Antibody substitutions against an Arthrobacter adhesin protein

The target is the auto-transporter adhesin head GIN domain-containing protein from Arthrobacter.

Target sequence: MSLVAGAEYQITSTGQVVSVECDGGGDVHIEADEVELTLSGDCEDIEVDGDENSITGEDAASLDIEGDSNSATLESVGEVRVEGDENSASVEDAGAINVEGDNNSITYVSGNPVIANEGNNSISIG

Starting antibody Fv, numbered sequentially along each of its heavy and light chains: VH: QVQLQQSGTELVMPGASVKMSCKASGYTFTKYETHWVKQRPGQGLEWIGSILSRSGFTSHNEKFKGKATLTVDESSSTAYMQLSSLTSEDSAVYFCSRKELGKKRKYYWGQGTSVTVSS VL: DIVLTQSPAILSVSPGERVSFSCRASQNIYSSLHWYQQRTNESPRLIIKYAKYLESGIPSRFSGSGSGTDFTLSINSVESEDIADYYCQQIVTAVKTFGGGTKLELK

Predicted complex (target, then binder):
Amino acid sequence: MSLVAGAEYQITSTGQVVSVECDGGGDVHIEADEVELTLSGDCEDIEVDGDENSITGEDAASLDIEGDSNSATLESVGEVRVEGDENSASVEDAGAINVEGDNNSITYVSGNPVIANEGNNSISIG
Amino acid sequence: QVQLQQSGTELVMPGASVKMSCKASGYTFTKYETHWVKQRPGQGLEWIGSILSRSGFTSHNEKFKGKATLTVDESSSTAYMQLSSLTSEDSAVYFCSRKELGKKRKYYWGQGTSVTVSS
Amino acid sequence: DIVLTQSPAILSVSPGERVSFSCRASQNIYSSLHWYQQRTNESPRLIIKYAKYLESGIPSRFSGSGSGTDFTLSINSVESEDIADYYCQQIVTAVKTFGGGTKLELK
């Protein structure tokens, strides 16, 4: 487990199981496939460029999914952006949700996010 | 290397329509957005709208709804914009840009198509 | 629609000076702001994405900062090739908008 304070932590090896503790604005960037990422604390930016990754965490400023077939479960997220296909994200609330890929599923529990759905995607409260 | 080739200069009469193209050359990607941007001489950039290559989903600046029609021919990797009911206000350079979706996302711009509406 | 206000309209600087461009949004756009450079007679090109991330191939003298409604593009030591118009663009909603632009010129 690594502590990150205001820096970027990059995950570059396929199949890693990683726990990261964010400390006030840490960025996490997955560049590999089949990673299981567990986050604790308040992260800044989470970026997912690989495929078939699994992310579980608490709060983040942003979640940006550019790969395919990823799944994320977070709590409060400022902005959710999804540009890949066949991704799923479950958050408790979000300020904005922008989905430009296809066959993505985004679920939020509460709030009134600004929503931009620019593809064949499901974005629903539940 | 991917390059966006836009169709050539158009000199047109008021009231006519013009259809311009934006074609990728080199390697072609199947998942992309094409965006269209207007720039009048000496003026700034104005976003017109966008179209997704696979679904054909479009978004438009409200100012250009009814003016600009966006289409895509995925098999030829070519996007089109048709401008209707041309007036002198439509004289501008029109740029296309392409945003590839997915992991190795890249942004490309065409060279622009100049449209002059003679009065 | 979300309005982006860029200021000032013109920046006049000498080579080697640090310069900053301002972009203010009419509502919270989080970090969904891109910066573009357009030299005379060229197409625009992306220089900063999502407020702070430098696009590949762009010199490190360029940087971006800000979130929410106030955003800044900075060049820490202006070079002659940096003379251009600079635009911000919001991408938080399906309908995108550009700011009015800031022209960078030499004194």

Every structure and binding outcome here is a computed prediction, not a measurement.

1. What does heavy K31R/light V92L do? Heavy Lys31 rests against target Asp85 in a salt bridge, while light Val92 only grazes the target around Asn98. Result: The mutant ranks worse than the parent sequence. Heavy Arg31 bridges target Asp68 and Asp85, and light Leu92 meets target Val114 and makes a backbone hydrogen bond to Asn98. These added contacts do not explain the decline.

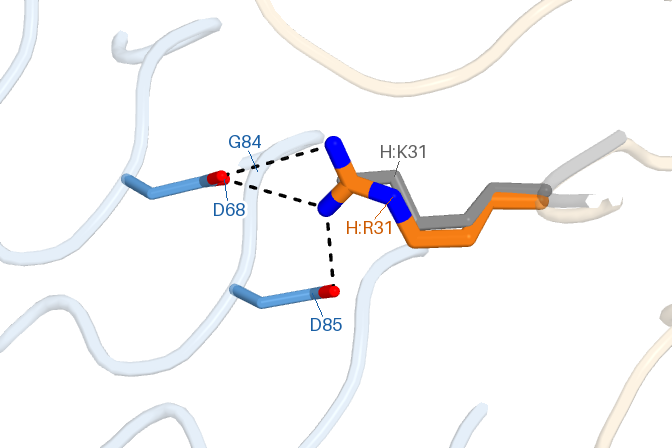
Heavy K31R near target Asp68, Gly84 and Asp85, with the old side chain gray, the new one orange and target residues blue. Dashes in these pictures mark polar contacts in a single prediction; only those that persist from model to model count as bonds in the text.

2. How does heavy K31I/R105F fare? Heavy Lys31 pairs with target Asp85, and heavy Arg105, in CDR-H3, with target Glu66 and Glu83. Result: It is a far poorer predicted binder, and cannot be placed reliably on the target. Hydrophobic side chains cannot form those salt bridges, so the acidic groups are probably left without partners.

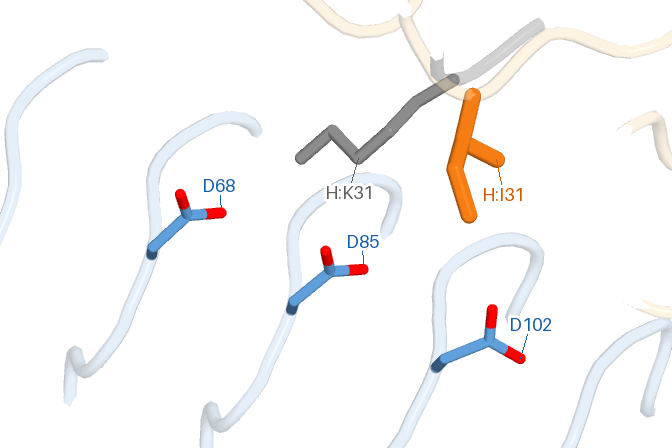
Heavy K31I overlaid on the parent's pose, with target Asp68, Asp85 and Asp102.

3. What follows from heavy L52V/K99P? Heavy Leu52, in CDR-H2, lies against target Glu118, and heavy Lys99 forms salt bridges with target Glu83 and Glu100. Result: The pair is predicted to impair binding severely. No dependable complex emerges. Proline removes a positive charge and may distort CDR-H3, though its effect cannot be separated from that of the shorter valine.

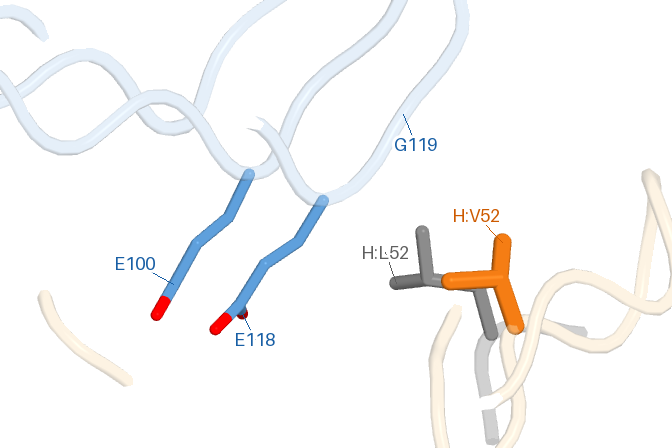
Heavy L52V overlaid on the parent's pose, with target Glu100, Glu118 and Gly119.

4. What is the effect of heavy S59R/light Y53R? Heavy Ser59 brushes target Glu118, and light Tyr53, in CDR-L2, hydrogen-bonds to target Asp45. Result: These substitutions are expected to hurt. Heavy Arg59 pairs with target Glu118, and light Arg53 with target Glu47 and Asp64, but the latter arginine also approaches target Arg81. That repulsion, along with lost packing at heavy Lys31 and Leu52, may outweigh the new salt bridges.

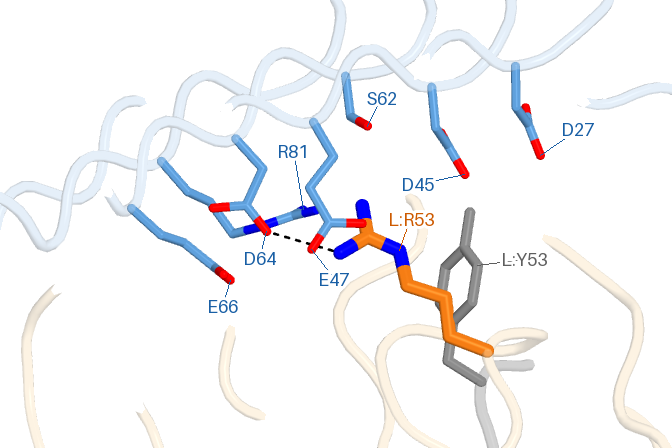
Light Y53R among target residues including Asp45, Glu47, Asp64 and Arg81.

5. What happens with heavy R105P/light K52L? Heavy Arg105 forms salt bridges with target Glu66 and Glu83, as light Lys52 does with target Asp27 and Asp45. Result: The mutant ranks far worse, and its position on the target is uncertain. The likely costs are the charge lost at separate acidic patches and a proline constraining CDR-H3.

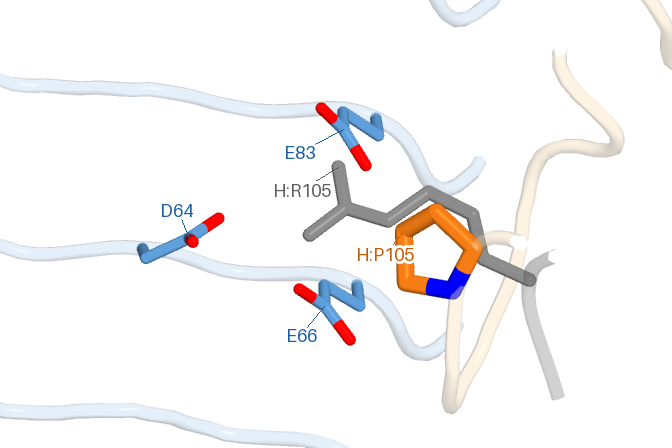
Heavy R105P superimposed on the parent's pose, beside target Asp64, Glu66 and Glu83.

6. How does light Y50L/K96P compare with the parent sequence? Light Tyr50 leans on target Arg81 and hydrogen-bonds to Glu83, while light Lys96 pairs with target Glu118. Result: The change is predicted to be very harmful. There is no trustworthy structure to inspect, but neither new side chain can supply the polar interactions of the one it replaces.

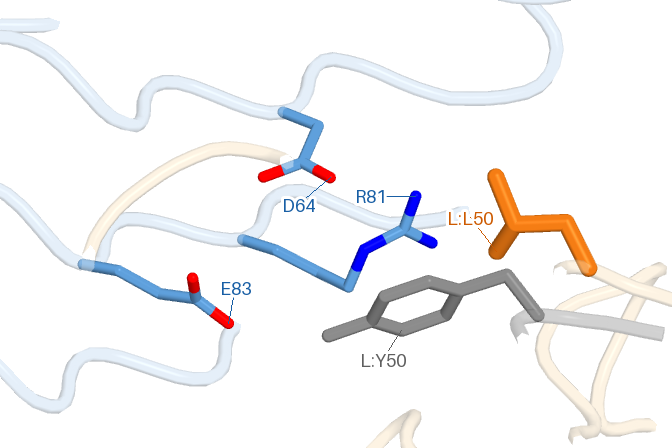
Light Y50L superimposed on the parent's pose, beside target Asp64, Arg81 and Glu83.

7. What about heavy G102S/light Y50P? Heavy Gly102 sits at the edge of contact with target Glu66 and Glu83, and light Tyr50 engages target Arg81 and Glu83. Result: This is a much poorer predicted binder, with no well-defined placement. Losing the aromatic ring could be responsible, as could altered backbone preferences in either loop.

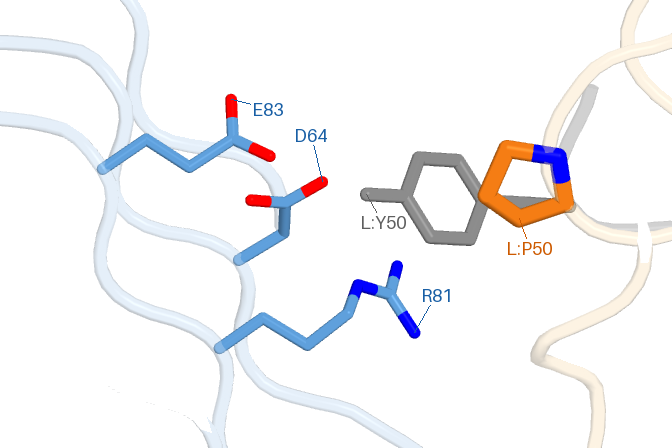
Light Y50P overlaid on the parent's pose, with target Asp64, Arg81 and Glu83.

8. What does heavy L52Q/light I29V do? Heavy Leu52 lies against target Glu118, whereas light Ile29 has no consistent contact with the target. Result: The mutant ranks better and becomes the parent sequence. Heavy Gln52 hydrogen-bonds to the backbone of target Glu100. Salt bridges also appear from heavy Lys31 to target Asp102 and from light Lys52 to target Glu44. An amide plausibly suits this polar patch better than leucine, although light Val29 may contribute indirectly.

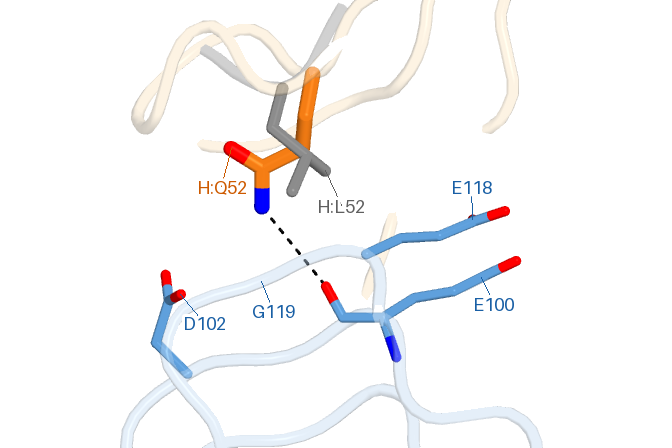
Heavy L52Q with target Glu100, Asp102, Glu118 and Gly119.

9. How does heavy Q52L/light Y53K fare? Heavy Gln52 bonds to the backbone of target Glu100, and light Tyr53 now hydrogen-bonds to target Asp27 and Asp45. Result: The pair is predicted to impair binding. Heavy Leu52 returns to target Glu118 without the hydrogen bond, and heavy Lys31 loses target Asp102. Light Lys53 reaches target Glu47 and Asp64 but sits near Arg81, as arginine did, suggesting that positive charge is awkward here.

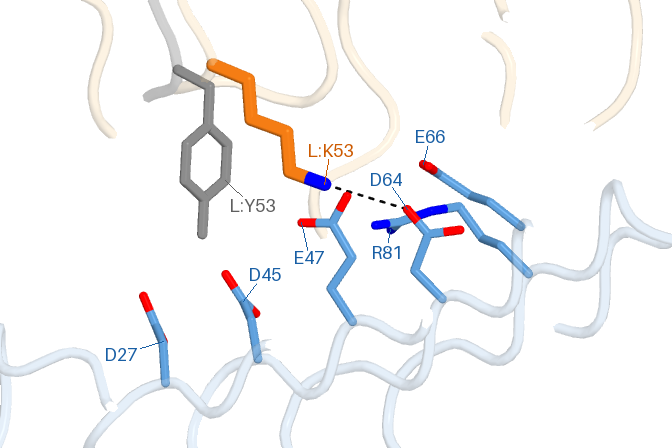
Light Y53K among target residues including Asp27, Asp45, Glu47, Asp64 and Arg81.

10. What comes of heavy L101S/G102N? In CDR-H3, Leu101 presses against target Glu100, and its neighbour Gly102 skims target Glu66 and Glu83. Result: These substitutions are expected to hurt greatly. Heavy Ser101 only grazes target Glu83, heavy Asn102 only grazes target Glu66, and light Lys52 loses target Glu44. Serine is probably too small to replace leucine's packing, and the loop may also need glycine's flexibility.

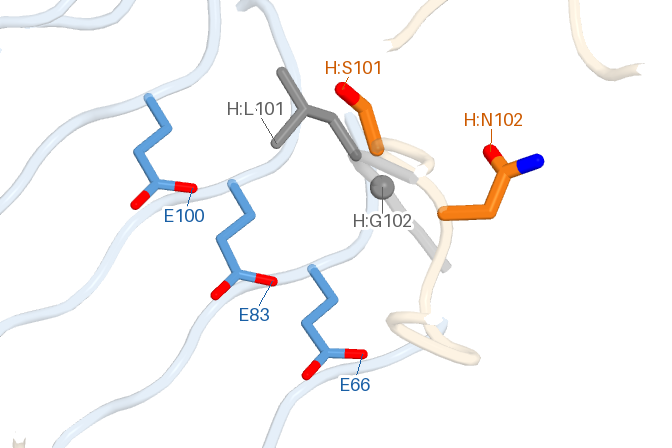
Heavy L101S/G102N with target Glu66, Glu83 and Glu100.

11. What is the effect of heavy F57Y/G102F? Heavy Phe57 rests on target Glu118, and heavy Gly102 lies just within reach of target Glu66 and Glu83. Result: The mutant is a poorer predicted binder. Heavy Tyr57 keeps target Glu118 and adds Gly119, while heavy Phe102 finds no lasting contact. Since the tyrosine preserves packing, replacing glycine is the more likely cost, though this is not isolated.

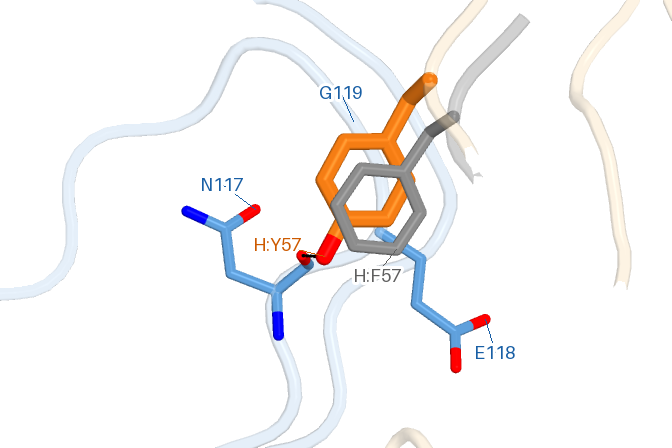
Heavy F57Y with target Asn117, Glu118 and Gly119.

12. Where does heavy R105K/light Y50P rank? Heavy Arg105 bridges target Asp64, Glu66 and Glu83 close to target Arg81, on which light Tyr50 rests. Result: It ranks worse than the parent sequence. Heavy Lys105 retains target Glu66 and Glu83 but misses Asp64, and light Pro50 makes no stable contact. The retained charge may help explain why this complex stays defined, unlike the earlier one with light Y50P, but that mutant kept heavy Arg105, so its heavy G102S or different parent must also matter.

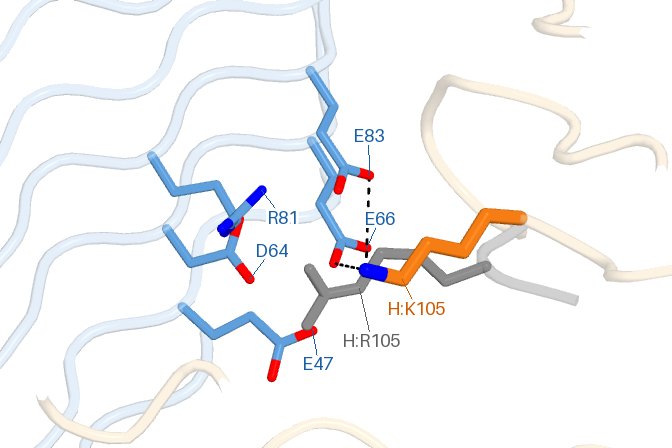
Heavy R105K with target Glu47, Asp64, Glu66, Arg81 and Glu83.

13. What happens with heavy R105P/light S32P? Heavy Arg105 pairs with target Asp64, Glu66 and Glu83, and light Ser32 hydrogen-bonds to target Glu79. Result: The combination is predicted to be very harmful, and yields no reliable bound arrangement. Proline offers neither the charge nor the hydroxyl, and may reshape both loops.

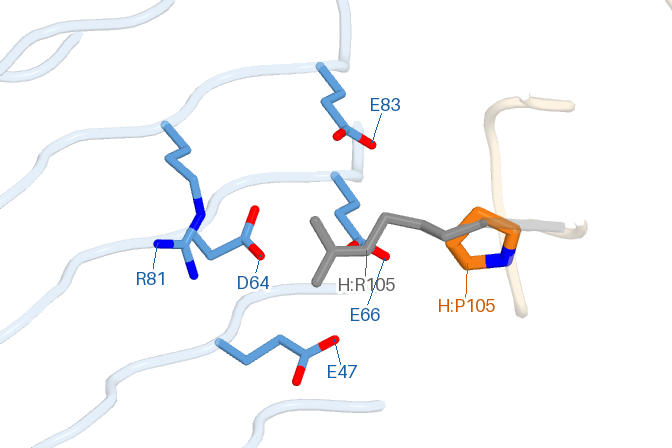
Heavy R105P overlaid on the parent's pose, near target Asp64, Glu66, Arg81 and Glu83.

14. What follows from heavy F29S/K103R? Heavy Phe29 makes no regular contact with the target. Heavy Lys103 lies along target Asp49 and Gly67, pairs with Asp51 and bonds backbone to backbone with Glu66. Result: The mutant is a better predicted binder and is carried forward as the parent sequence. Heavy Arg103 keeps the backbone bond, forms salt bridges with target Asp33, Asp49 and Asp51, and hydrogen-bonds to the Asp49 backbone. Its broad guanidinium group seems well suited to these aspartate-bearing loops, though an indirect role for heavy Ser29 remains possible.

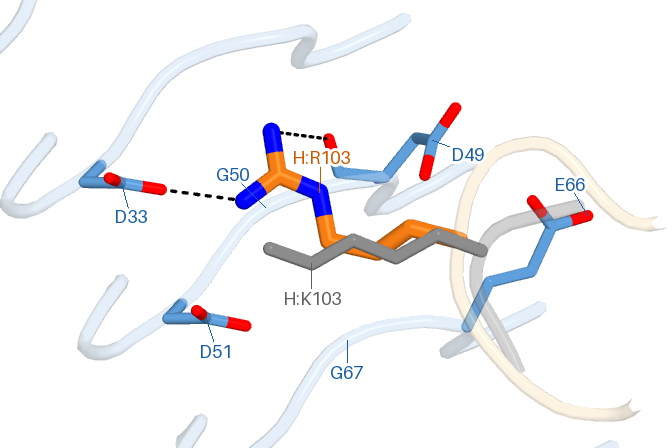
Heavy K103R with target Asp33, Asp49, Gly50, Asp51, Glu66 and Gly67.

15. How does heavy E33A/K104H compare? Heavy Glu33 sits near the like charges of target Glu100 and Glu118, while heavy Lys104 forms salt bridges with target Glu31 and Asp49. Result: The pair is expected to help, and both substitutions join the parent sequence. Heavy Ala33 and His104 touch the target only lightly. Heavy Gln52 shifts its hydrogen bonds from the backbones of target Glu100 and Glu118 to their side chains, and heavy Leu101 gains packing against target Glu83. Relief of repulsion probably outweighs the lost salt bridges.

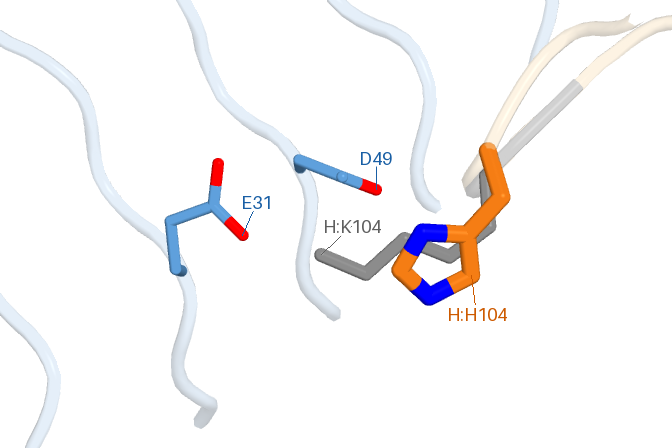
Heavy K104H with target Glu31 and Asp49.

16. What does heavy G102F/light I91N do? Both old residues hydrogen-bond through their backbones, heavy Gly102 to target Glu83 and light Ile91 to target Asn98. Result: The mutant ranks far worse. Light Asn91 keeps its bond, but heavy Phe102 loses the one to target Glu83, and heavy Gln52 gives up its bonds to the target's glutamate side chains. A bulky residue may disturb CDR-H3 and its surroundings, consistent with the other mutants that replace this glycine.

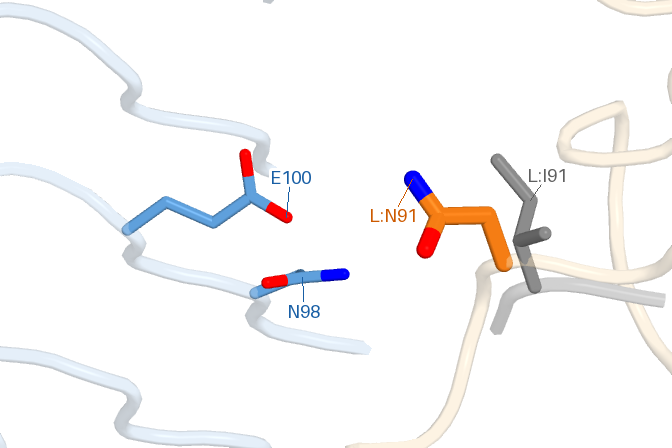
Light I91N with target Asn98 and Glu100.

17. What comes of heavy S55D/R103I? Heavy Ser55 hydrogen-bonds to the backbone of target Glu118, and heavy Arg103 engages target Asp33, Asp49 and Asp51. Result: The change is predicted to impair binding severely, leaving no convincing model of the complex. Isoleucine cannot pair with the aspartates, and the added acid is probably repelled near target Glu118.

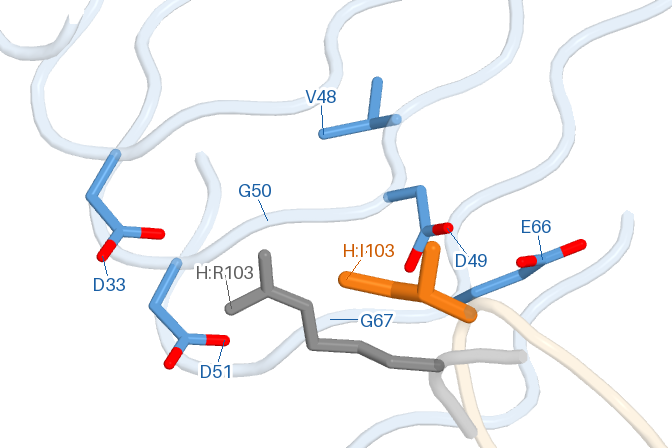
Heavy R103I superimposed on the parent's pose, near target Asp33, Asp49, Asp51 and Glu66.

The best design overall is mutant 15, which carries heavy F29S/E33A/L52Q/K103R/K104H and light I29V. It is a far better predicted binder than the starting antibody, and its interface is modelled with confidence.

Final sequence: VH: QVQLQQSGTELVMPGASVKMSCKASGYTSTKYATHWVKQRPGQGLEWIGSIQSRSGFTSHNEKFKGKATLTVDESSSTAYMQLSSLTSEDSAVYFCSRKELGRHRKYYWGQGTSVTVSS VL: DIVLTQSPAILSVSPGERVSFSCRASQNVYSSLHWYQQRTNESPRLIIKYAKYLESGIPSRFSGSGSGTDFTLSINSVESEDIADYYCQQIVTAVKTFGGGTKLELK

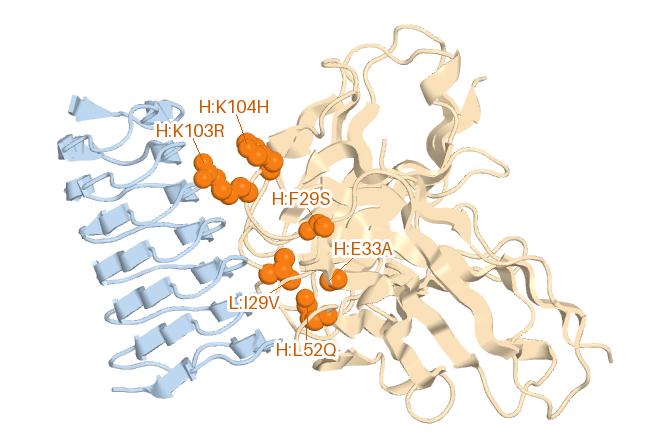
The whole final complex, with the target pale blue, the antibody pale orange and side chains that differ from the start as orange spheres.

What does this target want from a binder? The predictions favor positive side chains placed at particular acidic patches. In CDR-H3, heavy Lys99 meets target Glu83 and Glu100, heavy Arg103 meets target Asp33, Asp49 and Asp51, and heavy Arg105 meets target Asp64, Glu66 and Glu83. Heavy Lys31 and Arg54 cover the area around target Asp85, light Lys52 pairs with target Asp27 and Asp45, and light Lys96 with target Glu118.

Near target Glu100 and Glu118, they favor a small neutral residue at heavy 33, uncharged hydrogen-bonding groups at heavy 52 and 55, and packing from heavy Phe57 and Leu101. The best design also retains glycine at heavy 102 and tyrosines at light 30, 50 and 53, facing target Glu79, Arg81 and Asp45 respectively.

The predictions disfavor acids facing the target's glutamates, prolines at contact positions, hydrophobic replacements for the main charged residues, and positive charge at light 53 beside target Arg81. Extra salt bridges alone do not ensure a better ranking. Because every mutant combines substitutions, these preferences for individual positions remain inferences.